# Mutating a nanobody against a Sphingomonas DUF3617 protein

The surface this nanobody covers is made mostly of β-strands, with a little loop at the margins, and mixes aromatic and aliphatic side chains with polar and charged ones. It belongs to a DUF3617 family protein from Sphingomonas, and the sequence shown may be just one domain.

Target: MTGRVRYAFLGVALTAAAPATLLSQIAPGLWEFSGPRNAPVRRVCLREPEVLARVEHQRRNCTQSIVRNDSITAIVDYTCPGAGFGNSKITMLTPRSMRIETQGISGEAPFAYVVQARRIGPCPAH

Starting nanobody: QVQLQESGGGLVQAGGSLRLSCKASGIFFMRFLITWYRQAPGKERELVALIFYNGRIYTVDSVKGRFTISRDNVQNTVYLEMNNLKPEDTAVYYCNAIVVEDNASYWGQGTQVTVSS

Folding the sequences together gives this model.
Amino acid sequence: MTGRVRYAFLGVALTAAAPATLLSQIAPGLWEFSGPRNAPVRRVCLREPEVLARVEHQRRNCTQSIVRNDSITAIVDYTCPGAGFGNSKITMLTPRSMRIETQGISGEAPFAYVVQARRIGPCPAH
Amino acid sequence: QVQLQESGGGLVQAGGSLRLSCKASGIFFMRFLITWYRQAPGKERELVALIFYNGRIYTVDSVKGRFTISRDNVQNTVYLEMNNLKPEDTAVYYCNAIVVEDNASYWGQGTQVTVSS
Repeated sequence: MTGRVRYAFLGVALTAAAPATLLSQIAPGLWEFSGPRNAPVRRVCLREPEVLARVEHQRRNCTQSIVRNDSITAIVDYTCPGAGFGNSKITMLTPRSMRIETQGISGEAPFAYVVQARRIGPCPAH
Repeated sequence: QVQLQESGGGLVQAGGSLRLSCKASGIFFMRFLITWYRQAPGKERELVALIFYNGRIYTVDSVKGRFTISRDNVQNTVYLEMNNLKPEDTAVYYCNAIVVEDNASYWGQGTQVTVSS
């Protein structure tokens, strides 16, 4: 009895995947924003990643232009007709925590500050 | 104790030029968003130009091509170069600064620009 064991190695073609971009790694959910100094902590239910960039204009209908979106940094310009515009630099610290430097015009007032954003769980049901 | 000192205003004939300066003092390490506003008599204050702390600029359409904003980080000063001035540019010009880390806002006293025809 001559049994030949044959191992067939299925060659998996490994294509080099591009690194995931910062904005594509943002999970939907409840996010907590801390800062600037003396500002109250805010919580926002994030359904779209672009809303992270609009810290000052979270409830506005805005258009965005992505200036940079690599694996650890995103730079976003946004314009909210009648309400101003901004530029935000998002730095990923972990997949669930970001540092956001944001600046622009809100209404007629300039703004510039840094916040920390952290995903704290799912969005609440009502 | 952040203080803004504006300078460079004055009387100039139409077609002339002025350079306004906004110097921040009182803190030696600062990142600023600097904004120029102007207010003509009987009108609301309006945005003219701004420079983000990363050097990106914005200028309103009515002065684009005539006004240039720039920053000297060594001197902690922002400039507004105003060329081809028109009587309509007559206003008090105000500098506003936002300290990036805390969104604290500071205003200068204003400098008068008067453009005669």

Both chains are numbered sequentially, without an antibody numbering scheme. The structures and binding outcomes here are all predictions, with no measurements behind them.

At the start, the binder's CDR2 loop lies over the target's Phe85, Gln103 and Ile105, while CDR3 runs along target residues Pro110 to Tyr113. CDR1 and the framework add further contacts. Each mutant is made from, and compared with, the best design so far, called the incumbent.

## Asp102→Thr

Binder Asp102, in CDR3, only grazes the target's Arg37. Asp102→Thr is predicted to leave binding on par with the incumbent, and is not kept. Threonine makes no lasting contact. Opposite charges can attract, but this fleeting pairing apparently contributes little.

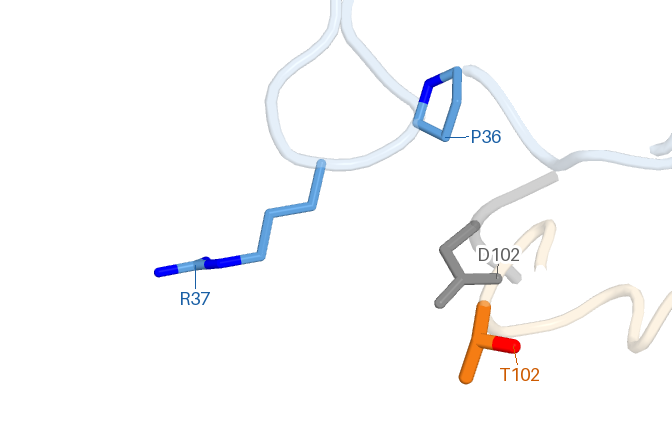
Asp102→Thr beside target Pro36 and Arg37, with the old side chain in gray, the new one in orange and target residues in blue. Only one of the repeated predictions is pictured each time, with dashes for its possible hydrogen bonds; the description keeps to bonds found in a majority of the models.

## Thr35→Ala

Thr35, in the binder's CDR1, lightly brushes target Pro110. With alanine here, predicted binding goes down, so threonine stays. The shorter side chain has no steady contact with the target. So faint a lost contact hardly explains the result, and threonine may also support neighbouring binder side chains.

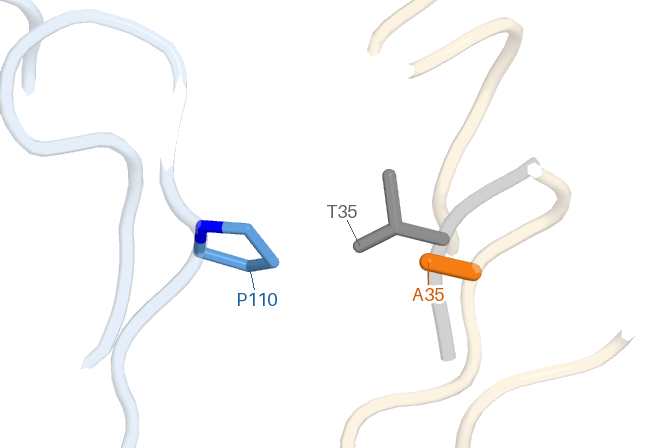
Thr35→Ala near the target's Pro110.

## Asn54→Ile

The binder's Asn54, in CDR2, sits just within reach of target Asn87 and Gln103. Under Asn54→Ile, the computed affinity hardly moves, and the incumbent stands. Isoleucine skims the target's Ile75 and Asn87. In this design neither side chain engages firmly, which may be why a polar group can be traded for a hydrophobic one.

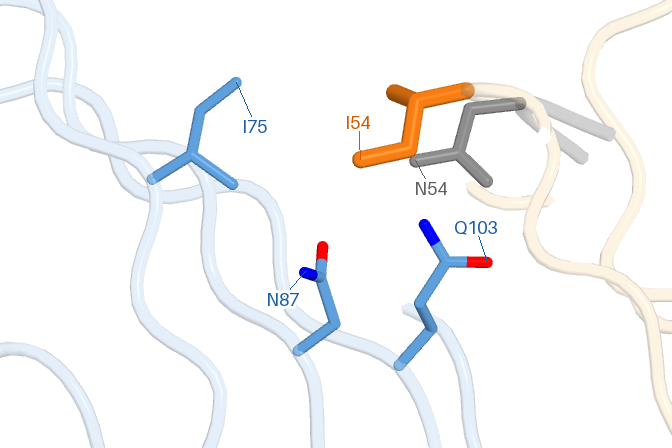
Asn54→Ile with target Ile75, Asn87 and Gln103.

## Tyr58→Ala

Tyr58 of the binder's CDR2 rests against the target's Phe85. The alanine mutant has lower predicted affinity than the incumbent and is dropped. Alanine scarcely reaches Phe85, and binder Tyr53 also loses its backbone hydrogen bond to target Gln103. Removing the ring probably uncovers a hydrophobic surface and loosens the seating of the loop.

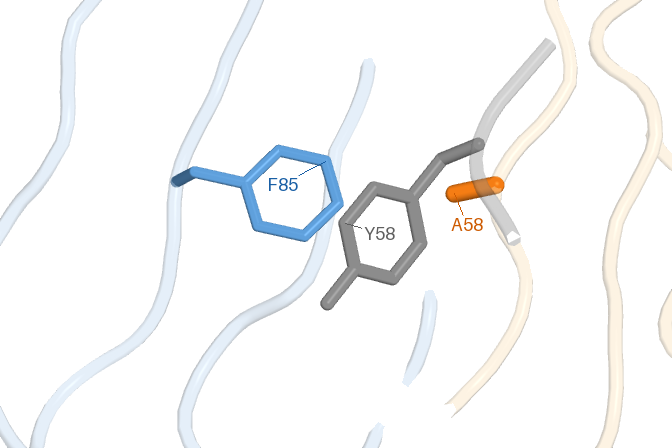
Tyr58→Ala next to the target's Phe85.

## Ala104→Ile

Binder Ala104, in CDR3, has no persistent contact with the target. Ala104→Ile is predicted to make the binder superior to the incumbent, and this mutant takes its place. Isoleucine makes no steady contact either, so the contacts do not explain the gain. A β-branched side chain favours an extended backbone and might steady CDR3, but that is conjecture.

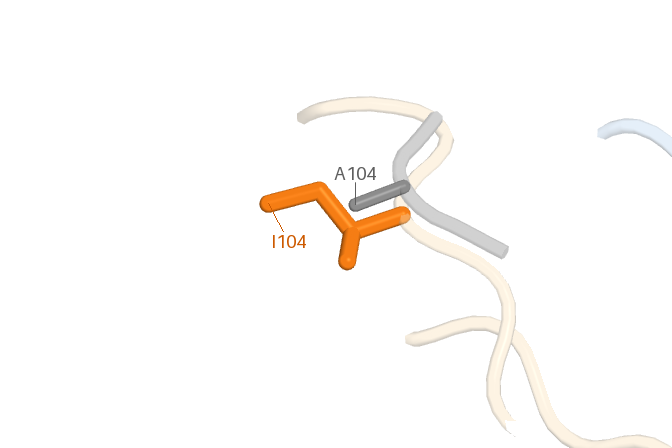
Ala104→Ile, with no target residue close enough to draw.

## Val100→Leu

In the new incumbent, CDR3 residue Val100 makes only glancing contact with the target's Glu101, Ala112 and Val114. With leucine, modelled binding stays about where it is, and valine is retained. Leucine does settle against target Tyr113 and Val114. That packing may be offset by the cost of ordering a more flexible side chain, and it shows that an added contact need not improve a design.

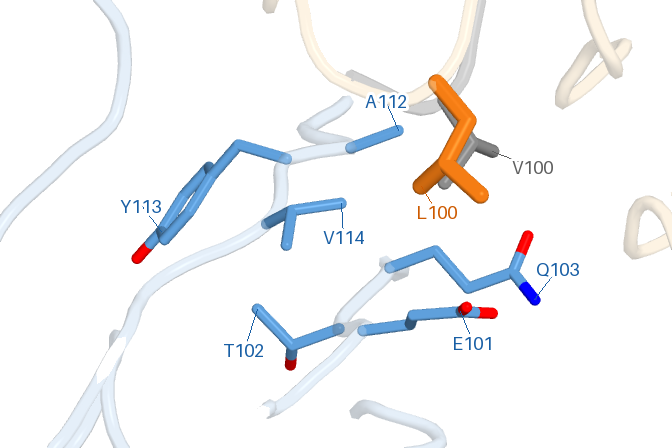
Val100→Leu among target residues including Glu101, Ala112, Tyr113 and Val114.

## Leu50→Lys

Leu50, in the binder's CDR2, lies against target Phe85 and Ile105. Under Leu50→Lys, predicted affinity falls sharply, and the mutation is rejected. The mutant has no reliable modelled placement on the target, so its contacts cannot be read. Lysine would plausibly have to bury a charge among hydrophobic groups, giving up water with no partner to compensate.

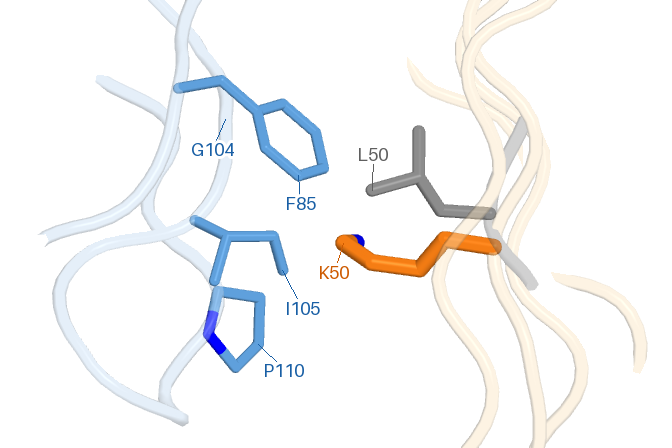
Leu50→Lys with the target's Phe85, Gly104, Ile105 and Pro110.

## Leu50→Trp

This mutation replaces the same binder leucine, with its contacts to target Phe85 and Ile105, by tryptophan. Predicted affinity is far lower than the incumbent's, so leucine remains.

Tryptophan still touches both target residues, but its neighbours adjust. Binder Leu47 loses target Phe85, and binder Phe52 exchanges target Asn87 for Gly104. Hydrophobicity alone is evidently not enough, and the broad, rigid ring probably fits this space poorly.

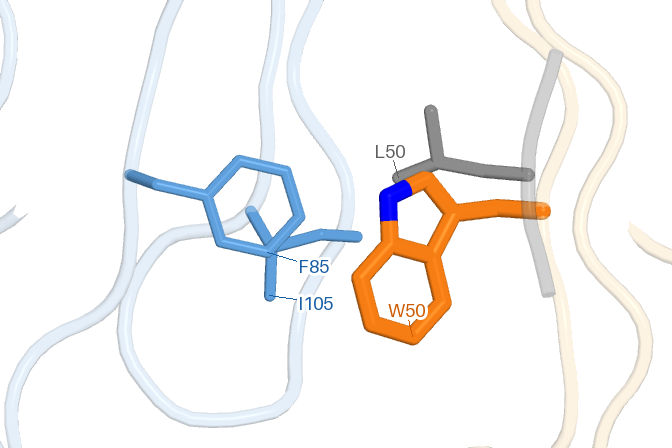
Leu50→Trp against target Phe85 and Ile105.

## Phe52→Leu

Phe52, also in CDR2, covers the target's Phe85, Asn87 and Gln103. In the prediction, Phe52→Leu binds better than the incumbent and succeeds it, carrying Ile104 along.

Leucine keeps target Phe85 and Gln103, and meets Gly104 in place of Asn87. Binder Leu33 gains packing with target Pro110 and Phe111, while binder Arg31 comes near the like-charged target Lys89. In the framework, Tyr37 loses its contacts with the target's Glu108 backbone and Pro110, and Leu47 leaves target Phe85. The smaller side chain may let the binder settle more comfortably, though no single contact accounts for the gain.

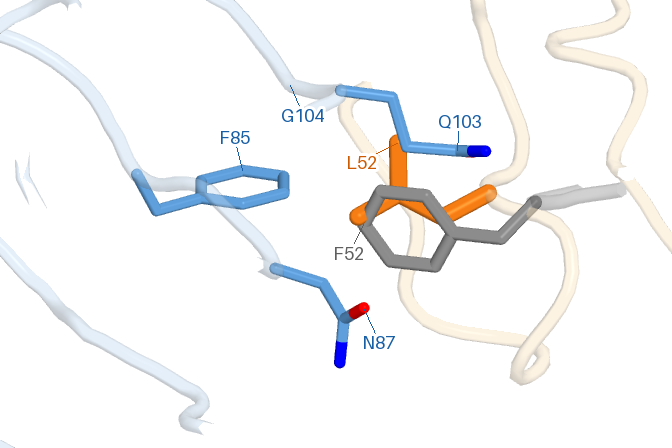
Phe52→Leu with the target's Phe85, Asn87, Gln103 and Gly104.

## Arg56→Phe

The binder's Arg56, in CDR2, now hydrogen-bonds to target Thr79 and the backbone of target Tyr78, and leans on target Phe85. With phenylalanine, computed binding drops steeply, and arginine stays.

The new ring finds no stable contact and the whole binder shifts. Its Leu47 and Leu50 lose target Glu108 and Pro110 respectively, while its Tyr37 regains both. Arginine combines reach, hydrogen-bond donors and a surface for packing. A phenyl ring cannot replace those bonds, which likely help fix the orientation.

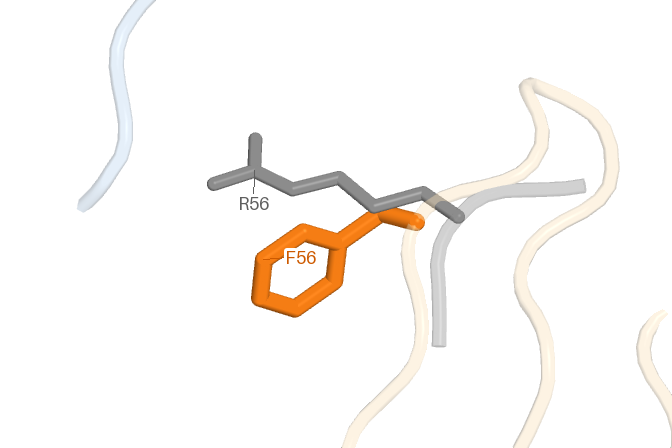
Arg56→Phe, with the old binder laid onto the new pose and no target residue near enough to draw.

## Ile34→Thr

Ile34, in CDR1, has no regular contact with the target. Under Ile34→Thr, the expected affinity is essentially unchanged, and the mutation is not carried forward. Threonine also stays clear of the target. Binder Leu47 picks up target Pro110, while binder Leu33 loses Pro110 and Phe111, and binder Arg31 moves away from target Lys89. These indirect changes may roughly cancel.

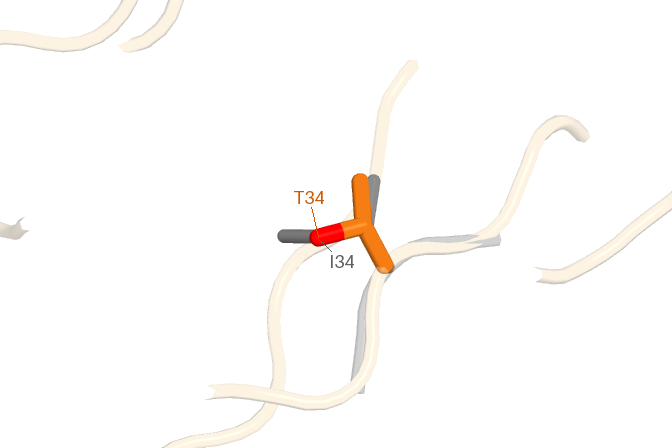
Ile34→Thr, with no target residue within drawing range.

## Arg31→Asn

Binder Arg31, in CDR1, hydrogen-bonds to target Asn87 and lies against target Lys89, another positive residue. The asparagine mutant is similar to the incumbent in predicted affinity, so arginine is retained. Asparagine only brushes the target's Glu101. Losing the hydrogen bond and packing may be balanced by relief from charge repulsion.

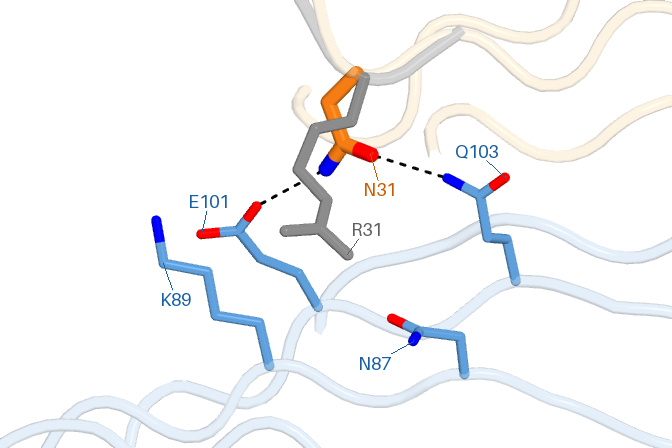
Arg31→Asn near target Asn87, Lys89, Glu101 and Gln103.

## Asn54→Gln

In the current incumbent, binder Asn54 forms a hydrogen bond with the target's Asp77, which it lacked when isoleucine was tried. Asn54→Gln is predicted to make the binder inferior, and is discarded. Glutamine loses that bond and merely grazes target Asn87 and Gln103. It has the same amide group, but one extra methylene probably puts the group out of position.

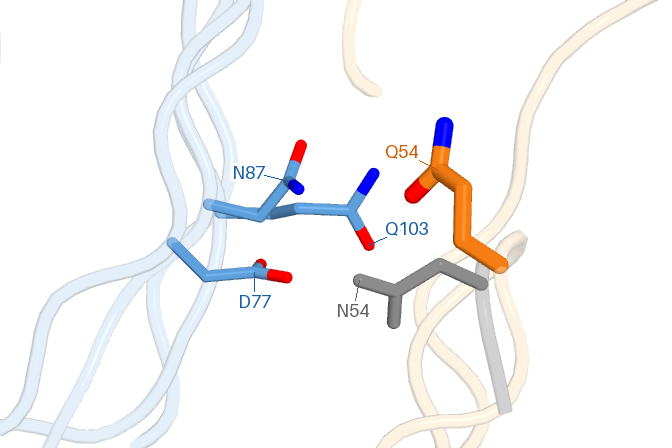
Asn54→Gln with the target's Asp77, Asn87 and Gln103.

## Tyr58→Phe

Binder Tyr58 now packs against target Phe85 and Ile105 and hydrogen-bonds to target Glu108. With phenylalanine, predicted binding holds level, and the incumbent keeps its tyrosine. The ring touches all three target residues without the hydrogen bond. Taken with the alanine mutant, this suggests that the ring does the useful work and the hydroxyl is dispensable.

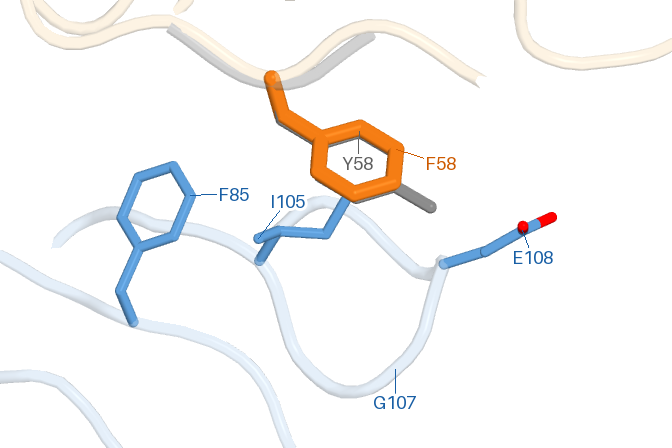
Tyr58→Phe beside target Phe85, Ile105, Gly107 and Glu108.

## Asn54→Asp

Here aspartate replaces the binder asparagine that hydrogen-bonds to target Asp77. Under this mutation, modelled affinity moves far downward, and asparagine stays.

Aspartate makes only marginal contact with target Asn87 and Gln103, and the binder changes pose. Its Leu33 loses target Pro110 and Phe111, while its Leu47 and Leu50 gain target Ile105 and Phe85 respectively. Aspartate matches asparagine in size but replaces a hydrogen-bond donor with a negative charge. Repulsion from Asp77 could explain why it fares worse than neutral glutamine.

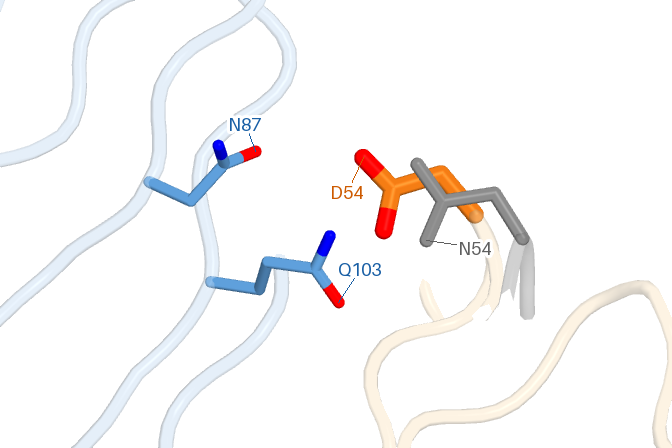
Asn54→Asp with target Asn87 and Gln103, the old binder laid onto the new pose.

## Leu50→Tyr

In this incumbent, binder Leu50 nestles against the target's Ile105 and Pro110. The tyrosine mutant has much lower predicted affinity and is set aside. Its position on the target is too uncertain to assign contacts. Lysine, tryptophan and tyrosine all extend farther than leucine and all carry a polar group, so the site probably suits a compact, wholly nonpolar side chain.

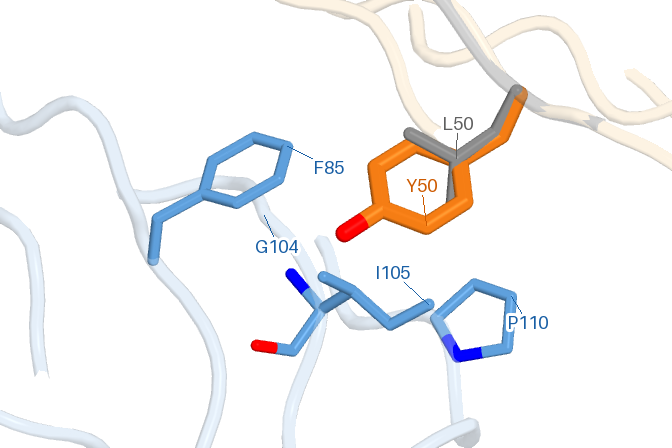
Leu50→Tyr laid onto the earlier design's pose, with target Phe85, Gly104, Ile105 and Pro110.

## The resulting design

The best design carries Ala104→Ile and Phe52→Leu. It is predicted to bind far better than the starting nanobody, and its interface is modelled with confidence.

Final nanobody: QVQLQESGGGLVQAGGSLRLSCKASGIFFMRFLITWYRQAPGKERELVALILYNGRIYTVDSVKGRFTISRDNVQNTVYLEMNNLKPEDTAVYYCNAIVVEDNISYWGQGTQVTVSS

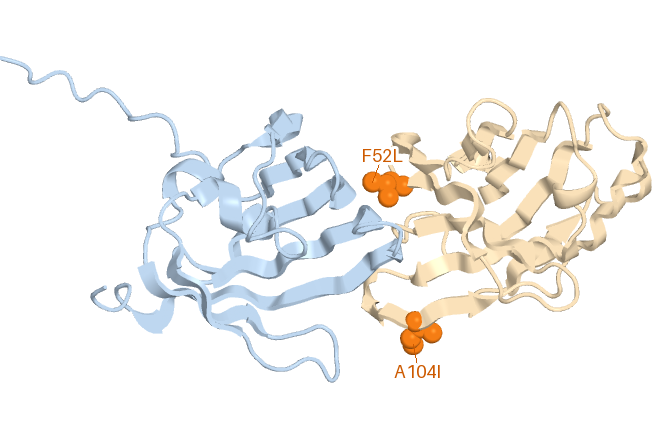
The whole final complex, with the target in pale blue, the binder in pale orange and the side chains that differ from the start as orange spheres.

## What this target wants from a binder

The predictions favour a closely fitted CDR2 over the target's Phe85, Gln103, Gly104, Ile105 and Pro110. That means leucine at binder position 50, leucine in preference to phenylalanine at 52, and an aromatic ring at 58, with or without a hydroxyl. Beside this patch they favour well-placed hydrogen bonding, from binder Arg56 to target Tyr78 and Thr79, and from binder Asn54 to target Asp77 once Leu52 and Ile104 are present.

Binder Leu33, Ile98, Val100 and Asn103 cover target residues Pro110 to Tyr113, binder Tyr53 holds target Gln103, and binder Glu101 forms a salt bridge with target Arg99. Of these binder positions only 100 is varied, so the needs of the others remain untested. Isoleucine at binder position 104 and threonine at 35 are both preferred to alanine despite little or no direct contact, while positions 31, 34, 100 and 102 tolerate the substitutions tried.

The predictions weigh against charge or bulky rings at binder position 50, phenylalanine at 56 and alanine at 58. At 54, they disfavour a longer amide and, above all, a negative charge facing the target's Asp77.